The target is large ribosomal subunit protein bL21 from a Chloroflexota bacterium.

Target sequence (residues carry no prefix): MGYAVFATGGKQYRVSPGDVIEVDRLDAEASGSMTFADVLLVSDEDGVHVGQPTVDGASVEASVLEHVRGRKIRIFTYRASKRRRRRMGHRQELTRVRIDSISAQPA

Starting antibody Fv (heavy chain H: and light chain L:, each numbered sequentially): VH: EVQLVESGGGLVQPGGSLRLSCAASGFDLSEYNMNWVRQAPGKGLEWVANITKDGSVLYYVDSVRGRFTISRDNAKNSLYLQMNSLRAEDTAVYYCARSAASDDDDDNAAFDYWGQGTLVTVSS VL: DIQMTQSPSTLSASVGDRVTITCRASQSIGNNLAWYQQKPRKAPKLLIYKASNLESGVPSRFSGSGSGTEFTLTISSLQPDDFATYYCQQYRVIPFTFGGGTKVEIK

Predicted starting complex, target first:
Amino acid sequence: MGYAVFATGGKQYRVSPGDVIEVDRLDAEASGSMTFADVLLVSDEDGVHVGQPTVDGASVEASVLEHVRGRKIRIFTYRASKRRRRRMGHRQELTRVRIDSISAQPA
Amino acid sequence: EVQLVESGGGLVQPGGSLRLSCAASGFDLSEYNMNWVRQAPGKGLEWVANITKDGSVLYYVDSVRGRFTISRDNAKNSLYLQMNSLRAEDTAVYYCARSAASDDDDDNAAFDYWGQGTLVTVSS
Amino acid sequence: DIQMTQSPSTLSASVGDRVTITCRASQSIGNNLAWYQQKPRKAPKLLIYKASNLESGVPSRFSGSGSGTEFTLTISSLQPDDFATYYCQQYRVIPFTFGGGTKVEIK
């Protein structure tokens, strides 16, 4: 069972199939699927494939488990609350995803 | 000013492949989420795929997942749809469409500009 | 997936008529609804976003209302240029989905 490192939302995630991670809020509904395309590294039976900056043809498939609000962030808020501003300024919005598969197939 | 021009459509047999292109002008493609939408002859609109502006997340309608690949080349200001294992039900006019800009980077948006479309016909 | 049910599928009207088209979502989409106009062999054109906001350059006889699950597009006085097919679309969550369309025909 291999692993991959992918980037999204300015953050990097090391994952293996079956992992559950929290990423910045994604637009798919629960049970919906997405593909993470910015794969920086893949490790499989054939070895470690390091991207320059990404591994061509690599992708990570994932499914939404739920959307959650993260921990409160103690920050100075410079504006009166708006629905969007309150989501950004008071709590980080996150999506829990299950990693379904890692692909290193050519495009 | 803003313009999207699709190309690459044509006649292809079932199981075949086509690559669609969408050339953008009048705006920087890298600042927008982009979509493909299709319309079968005489039918309604169906969203097909979306790519985030940084290219890091790809979304597909279930009927094309595993067969179609959305991609972007910001240096060429272009969007692509690689279509493999084509089926008769993929026959449609394919549009590229720009998601409108938003002050909030977590909001989805309506499609404010569309190309004129390119026809894909999948037939024996 | 959020299903969008649009009614009527076809309507016949005369110039000057008030026309109302409805769109129902299978679950709440807040105000994340767009209306598009499409003429034969042309691409769709955005009319309304966020359920009620008129896109720049769209005549003021077009208006949208609704939130949650029930939405309407109204043309206050139908003009010859308005004979077209109209689609609603939710963009709350992926997959984005369209209504089945309403063809507005000259009587």
């Amino acid at each position: 069972m291999g692993y991959a490192v992918f980037a999204t939302g300015g953050k990097q995630y090391r994952v293996s199939p079956g992992d559950v991670i929290e990423v910045d809020r994604l637009d798919a509904e629960a049970s919906g699927s997405m593909t993470f395309a910015d794969v920086l590294l893949v490790s499989d039976e054939d070895g470690v494939h390091v991207g320059q900056p990404t591994v061509d043809g690599a992708s990570v498939e994932a499914s939404v488990l739920e959307h959650v609000r993260g921990r409160k962030i103690r920050i100075f808020t410079y504006r009166a609350s708006k629905r969007r501003r309150r989501r950004m300024g008071h709590r980080q919005e996150l999506t829990r995803v299950r990693i379904d598969s890692i692909s290193a197939q050519p495009a | 000013e803003v313009q999207l021009v699709e190309s690459g459509g044509g006649l292809v047999q079932p199981g075949g492949s086509l690559r669609l292109s969408c050339a953008a002008s009048g705006f920087d493609l890298s600042e927008y989420n982009m979509n493909w939408v299709r319309q079968a002859p005489g039918k309604g609109l169906e969203w097909v795929a979306n790519i985030t502006k940084d290219g890091s997340v790809l979304y597909y309608v279930d009927s094309v997942r595993g067969r179609f690949t959305i991609s972007r080349d910001n240096a060429k200001n272009s969007l692509y749809l690689q279509m493999n294992s084509l089926r008769a039900e993929d026959t449609a006019v394919y549009y590229c469409a720009r998601s409108a800009a938003s002050d909030d980077d977590d909001d989805n948006a309506a499609f404010d500009y569309w190309g004129q479309g390119t026809l894909v016909t999948v037939s024996s | 997936d959020i299903q969008m049910t649009q009614s009527p599928s076809t309507l016949s009207a005369s110039v000057g008529d008030r026309v109302t088209i409805t769109c129902r979502a299978s679950q709440s989409i807040g105000n994340n609804l767009a209306w598009y106009q499409q003429k034969p062999r042309k691409a769709p054109k955005l009319l309304i976003y966020k359920a009620s906001n008129l896109e720049s350059g769209v005549p003021s006889r077009f208006s949208g209302s609704g939130s949650g699950t029930e939405f309407t597009l109204t043309i206050s006085s139908l003009q010859p240029d308005d004979f077209a097919t109209y689609y609603c679309q939710q963009y709350r969550v992926i997959p984005f989905t369209f209504g089945g369309g309403t063809k507005v025909e000259i009587k």

All structures and binding effects described here are predicted by computation, not measured in a laboratory.

## Mutant 1: L:R92

Q: L:R92, in CDR-L3, makes no steady contact with the target. Where does the mutant with R to E at position L:92 stand relative to the baseline, the best design so far?

A: Far behind in predicted binding, with no reliable pose. Direct contacts do not explain this, but the neighboring binder residues touch D27 and E29, which may repel a glutamate.

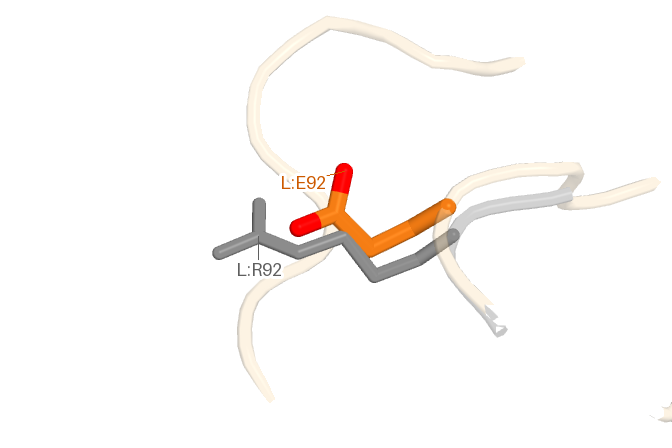
R to E at position L:92, with the old side chain gray and the new one orange; target residues, blue in close-ups, are too distant to appear. The close-ups each come from a single predicted structure, whose polar contacts are dashed; the text follows the consensus of the predictions, so the two can differ.

## Mutant 2: H:L58

Q: H:L58, in CDR-H2, shares a backbone hydrogen bond with T35 and rests against T35 and A37. Does L to Y at position H:58 cost any binding?

A: Yes, the predicted loss is large, and the model cannot place the antibody with confidence. An aromatic ring may fit poorly where the two backbones lie so close.

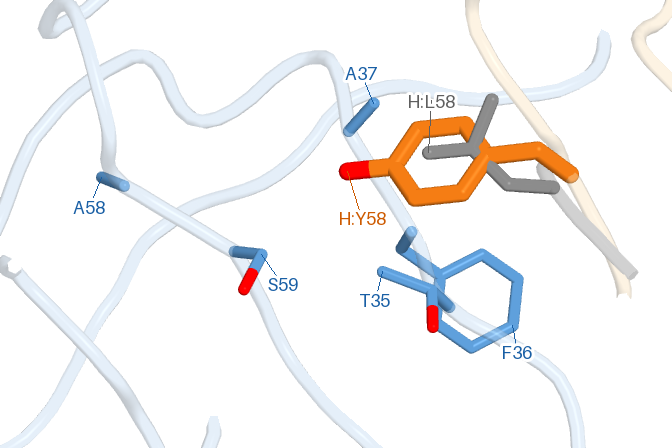
L to Y at position H:58, overlaid on the baseline pose near T35, F36 and A37.

## Mutant 3: H:G55

Q: H:G55, in CDR-H2, only grazes A37 and D38. Does G to H at position H:55 gain or lose affinity?

A: It loses much of its computed affinity, and no dependable pose emerges. The loop may need glycine's small size or its freedom to adopt unusual backbone angles.

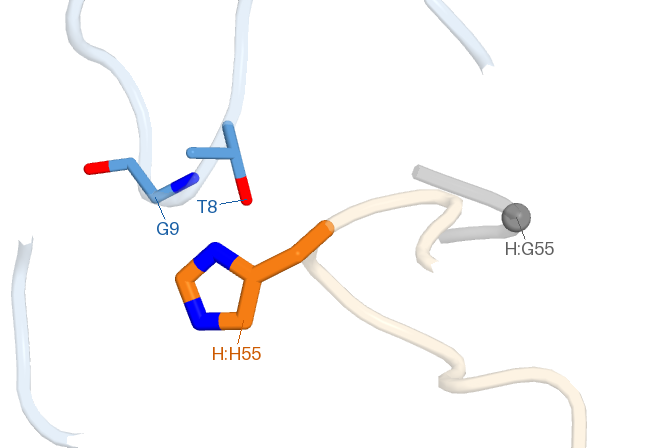
G to H at position H:55, beside T8 and G9.

## Mutant 4: H:L58

Q: Assume L to Q at position H:58 replaces the leucine lying against T35 and A37. Is binding predicted to drop?

A: Yes, it is predicted to drop sharply, leaving the docking uncertain. Glutamine is close to leucine in size, but its polar amide is probably a poor partner for the methyl groups of T35 and A37.

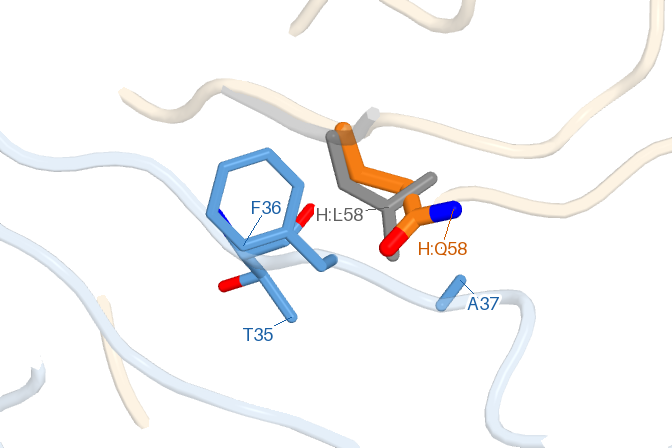
L to Q at position H:58, overlaid on the baseline pose with T35, F36 and A37.

## Mutant 5: H:N108

Q: H:N108, in CDR-H3, sits against D27. What is your best estimate: does N to Y at position H:108 strengthen, weaken or preserve binding?

A: It greatly weakens binding, by the computed estimate. There is no trustworthy pose to inspect, but the much larger tyrosine may crowd the target loop around D27.

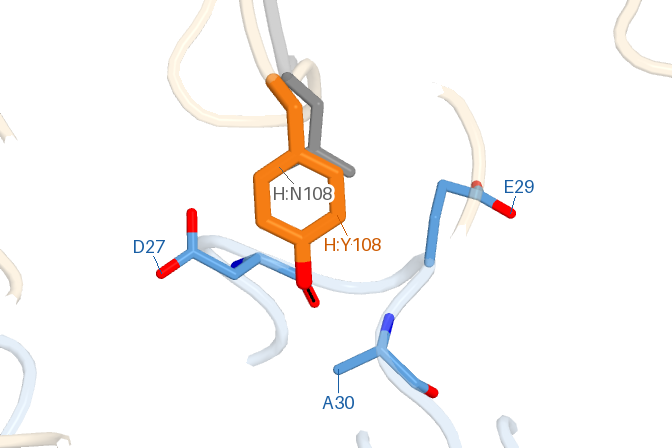
N to Y at position H:108, with D27, E29 and A30.

## Mutant 6: H:S56

Q: H:S56, in CDR-H2, hydrogen-bonds to T8, touches T8 and D38, and pairs its backbone with that of A37. Which direction does binding move with S to K at position H:56?

A: Steeply downward in the prediction, with no well-defined complex. Lysine could in principle attract D38, but it is probably too long for the place serine occupies beside T8.

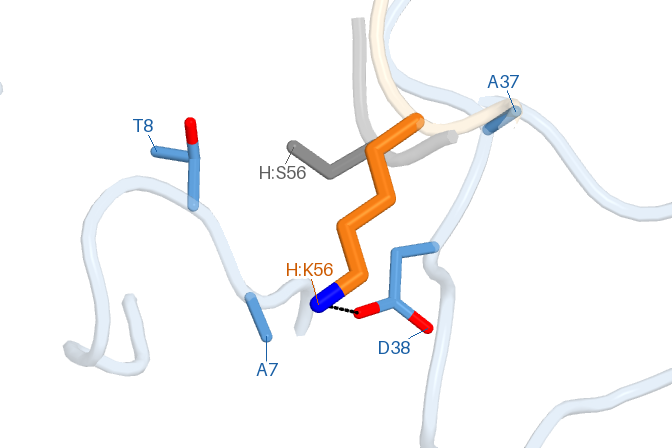
S to K at position H:56, among A7, T8, A37 and D38.

## Mutant 7: H:S56

Q: The same serine, bonded to T8 and touching D38, undergoes S to D at position H:56. Where does this mutant stand relative to the baseline?

A: Behind it in predicted binding. Aspartate keeps the hydrogen bonds to T8 and the A37 backbone, but no longer nestles against T8. It also puts a negative charge beside D38, a likely source of repulsion.

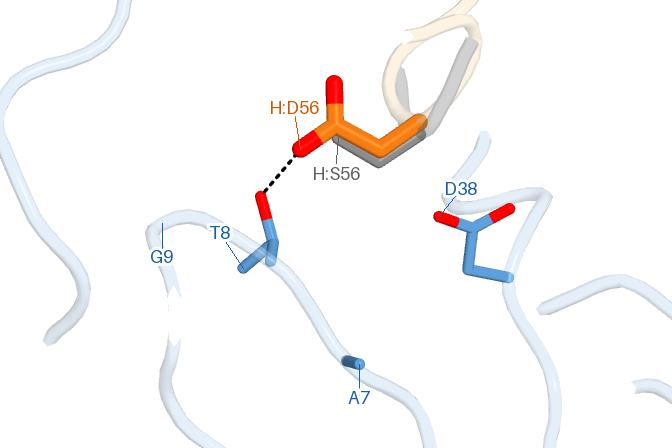
S to D at position H:56, among A7, T8, G9 and D38.

## Mutant 8: H:D54

Q: H:D54, in CDR-H2, brushes G9 and D38. Does D to S at position H:54 cost anything in binding?

A: Yes, modelled binding falls a long way and the pose becomes unreliable. Such faint contacts do not explain the loss; perhaps the aspartate helps shape its own loop.

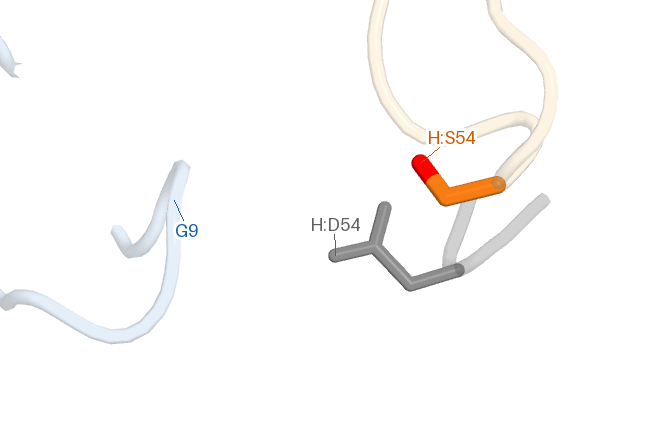
D to S at position H:54, near G9.

## Mutant 9: H:D105

Q: H:D105, in CDR-H3, has no consistent contact with the target. Does D to L at position H:105 gain or lose affinity compared with the baseline?

A: It gains predicted affinity and becomes the new baseline. H:L105 only skims the target's H90, which seems too little to explain the gain. Removing a charge from the very acidic CDR-H3 may ease its approach to an acidic surface.

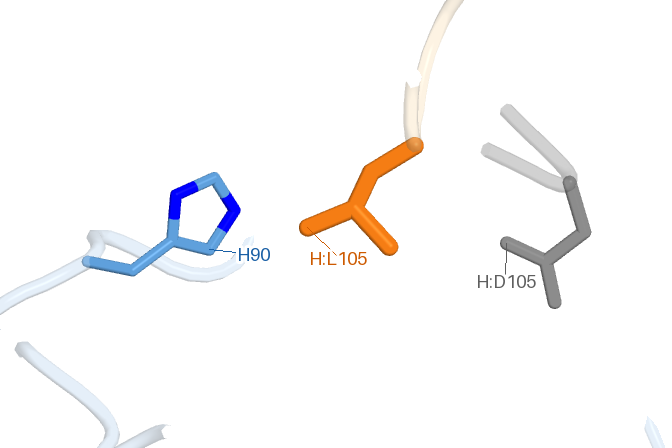
D to L at position H:105, near the target's H90, with the previous binder overlaid on the new pose.

## Mutant 10: H:L58

Q: With H:L105 in place, H:L58 still contacts T35 and A37. If L to M at position H:58 is introduced, is binding predicted to drop?

A: Yes, a large drop is predicted, without a convincing pose. Methionine is also hydrophobic, so leucine's branched shape seems to matter as well as its nonpolar character.

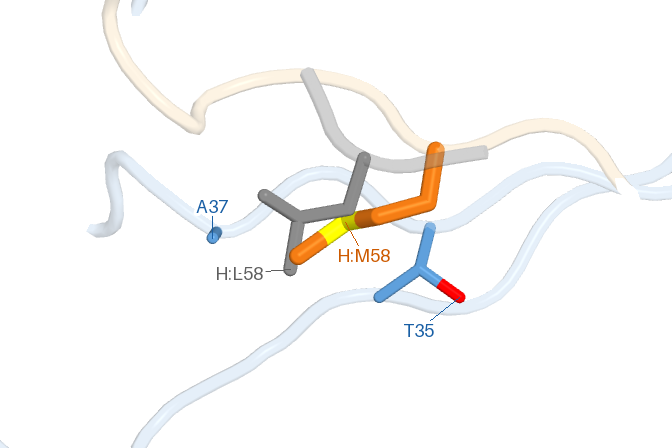
L to M at position H:58, beside T35 and A37.

## Mutant 11: H:V57

Q: H:V57, in CDR-H2, is tucked against M34 and F36. Would you expect V to H at position H:57 to strengthen, weaken or preserve binding?

A: It weakens binding severely in the model, which no longer settles on a pose. The larger, polar histidine probably suits these hydrophobic neighbors poorly.

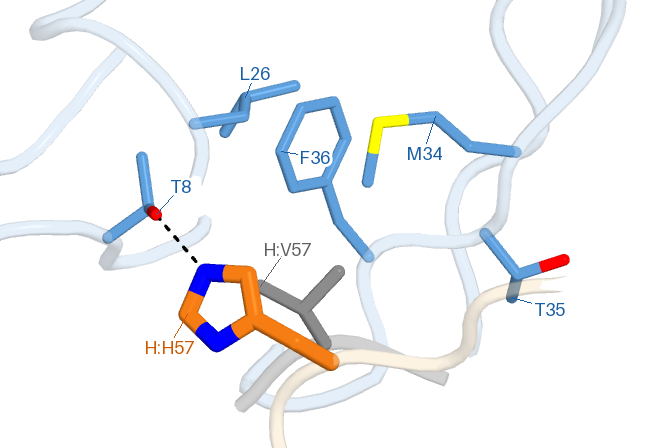
V to H at position H:57, with T8, L26, M34, T35 and F36 of the target.

## Mutant 12: H:Y59

Q: H:Y59, in CDR-H2, hydrogen-bonds to the D27 backbone and lies against A28 and M34. Which direction does binding move with Y to F at position H:59?

A: Upward, by prediction, so H:F59 joins H:L105 in the baseline. The ring loses its hydrogen bond, keeps A28 and M34, and adds A30 as the pose shifts. H:N33 now bonds to the D27 backbone, H:N108 bonds to the E29 backbone, and L:V93 reaches A30. Contacts are lost between H:R65 and S33, H:N108 and D27, and L:D1 and E29. Removing the hydroxyl may let this target loop settle into a better overall fit.

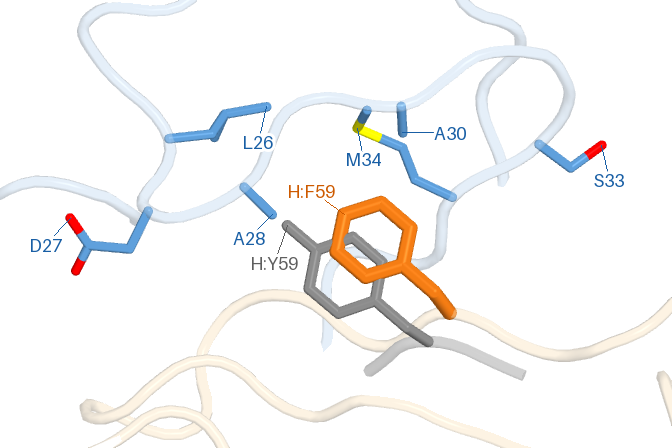
Y to F at position H:59, with D27, A28, A30 and M34 among the surrounding residues.

## Mutant 13: H:L58

Q: In the shifted pose, H:L58 keeps its hold on T35 and A37. Where does L to D at position H:58 leave the design relative to the baseline?

A: Far behind in computed binding, with no credible docking. Burying a carboxylate is costly, and nearby D38 may add repulsion.

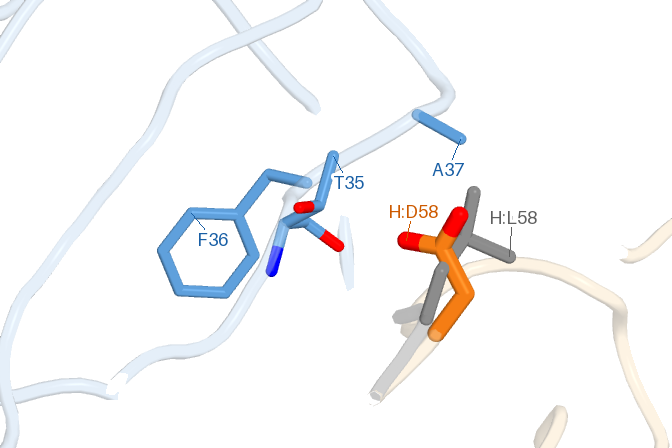
L to D at position H:58, overlaid on the baseline pose near T35, F36 and A37.

## Mutant 14: L:V93

Q: L:V93, in CDR-L3, now touches E29, A30 and S31. Does V to L at position L:93 cost any binding?

A: No, it gains predicted binding, and L:L93 enters the baseline. Leucine touches the same residues, so no new partner explains the gain. Its longer side chain may cover the loop more fully.

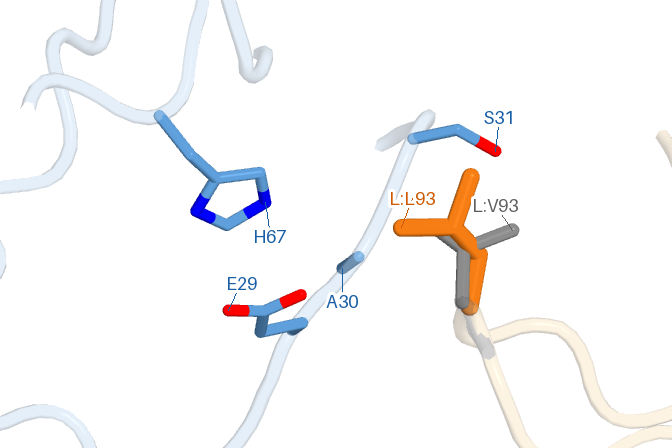
V to L at position L:93, with the target's E29, A30, S31 and H67.

## Mutant 15: L:L93

Q: L:L93 spans E29, A30 and S31. Does L to A at position L:93 gain or lose affinity?

A: It loses a great deal of predicted affinity, so leucine stays. Alanine reaches only E29. H:N108 regains contact with D27, but H:N33 loses its bond to that residue's backbone, H:F59 leaves A28, and H:D106 no longer rests on E93. Nonpolar bulk here appears to help seat the whole target loop.

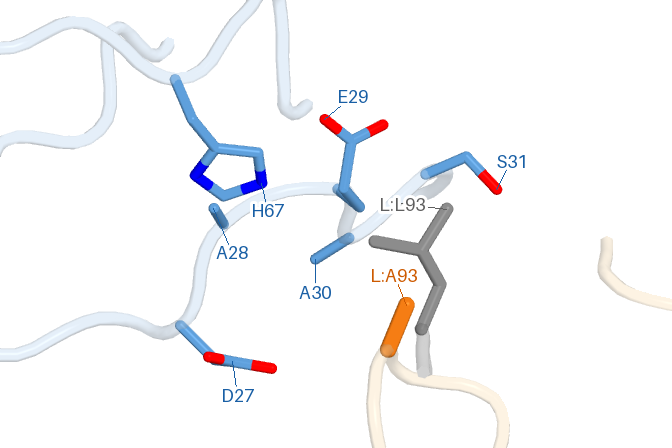
L to A at position L:93, with the target's D27 through S31 and H67.

## Mutant 16: H:L58

Q: Assume L to Q at position H:58 is tried again on the current baseline, where leucine still meets T35 and A37. Is binding predicted to drop?

A: Yes, the predicted drop is again large, and the pose is unresolved. The mutations elsewhere apparently do not relieve the need for a branched, nonpolar side chain here.

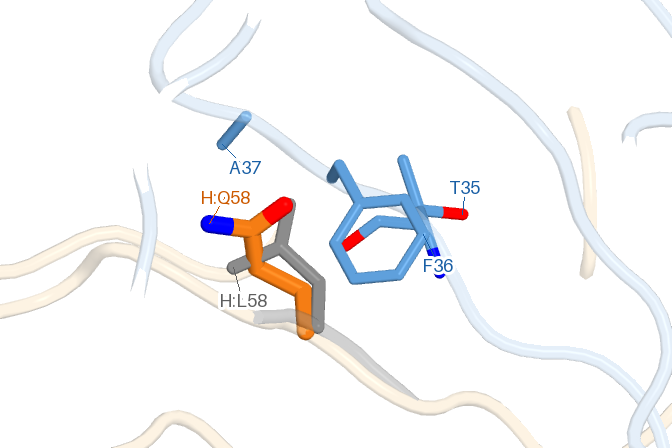
L to Q at position H:58, overlaid on the current baseline pose beside T35, F36 and A37.

## What the target wants

The best design is mutant 14, which combines D to L at position H:105, Y to F at position H:59 and V to L at position L:93. It is predicted to bind far better than the starting antibody, and its interface is modelled with confidence.

Final sequence: VH: EVQLVESGGGLVQPGGSLRLSCAASGFDLSEYNMNWVRQAPGKGLEWVANITKDGSVLFYVDSVRGRFTISRDNAKNSLYLQMNSLRAEDTAVYYCARSAASDDLDDNAAFDYWGQGTLVTVSS VL: DIQMTQSPSTLSASVGDRVTITCRASQSIGNNLAWYQQKPRKAPKLLIYKASNLESGVPSRFSGSGSGTEFTLTISSLQPDDFATYYCQQYRLIPFTFGGGTKVEIK

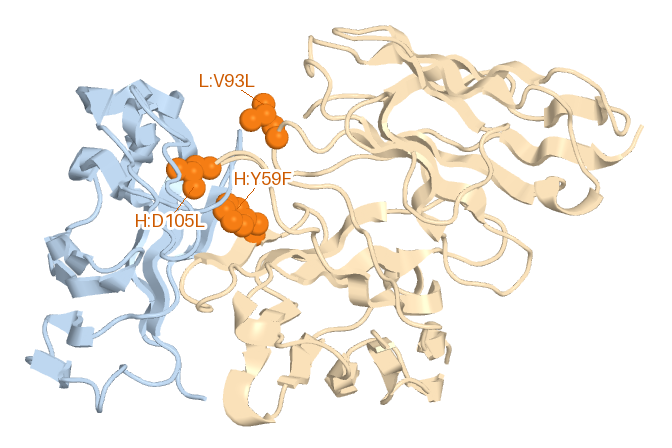
The final complex, with the target pale blue, the binder pale orange and the side chains that differ from the start as orange spheres.

The predictions favor a close fit between CDR-H2 and the target's M34 to D38 segment. That means a small, neutral serine at H:56 to bond with T8, a compact hydrophobic valine at H:57 against M34 and F36, and leucine at H:58 over T35 and A37. H:D54 and H:G55 are worth keeping despite their faint contacts.

At the D27 to S31 loop, the predictions favor nonpolar packing combined with hydrogen bonds to the target's backbone. Phenylalanine is preferred to tyrosine at H:59, and leucine to valine or alanine at L:93, while H:N33, H:N108 and the L:I94 backbone supply the bonds. Charge also seems to matter on this acidic surface: L:R92 forms a salt bridge with E29 in the final model, and leucine is preferred to aspartate at H:105.

The predictions argue against new negative charge at L:92, H:56 or H:58, against bulkier side chains at H:55, H:56, H:57 or H:108, and against replacing H:L58 even with a residue as similar as methionine.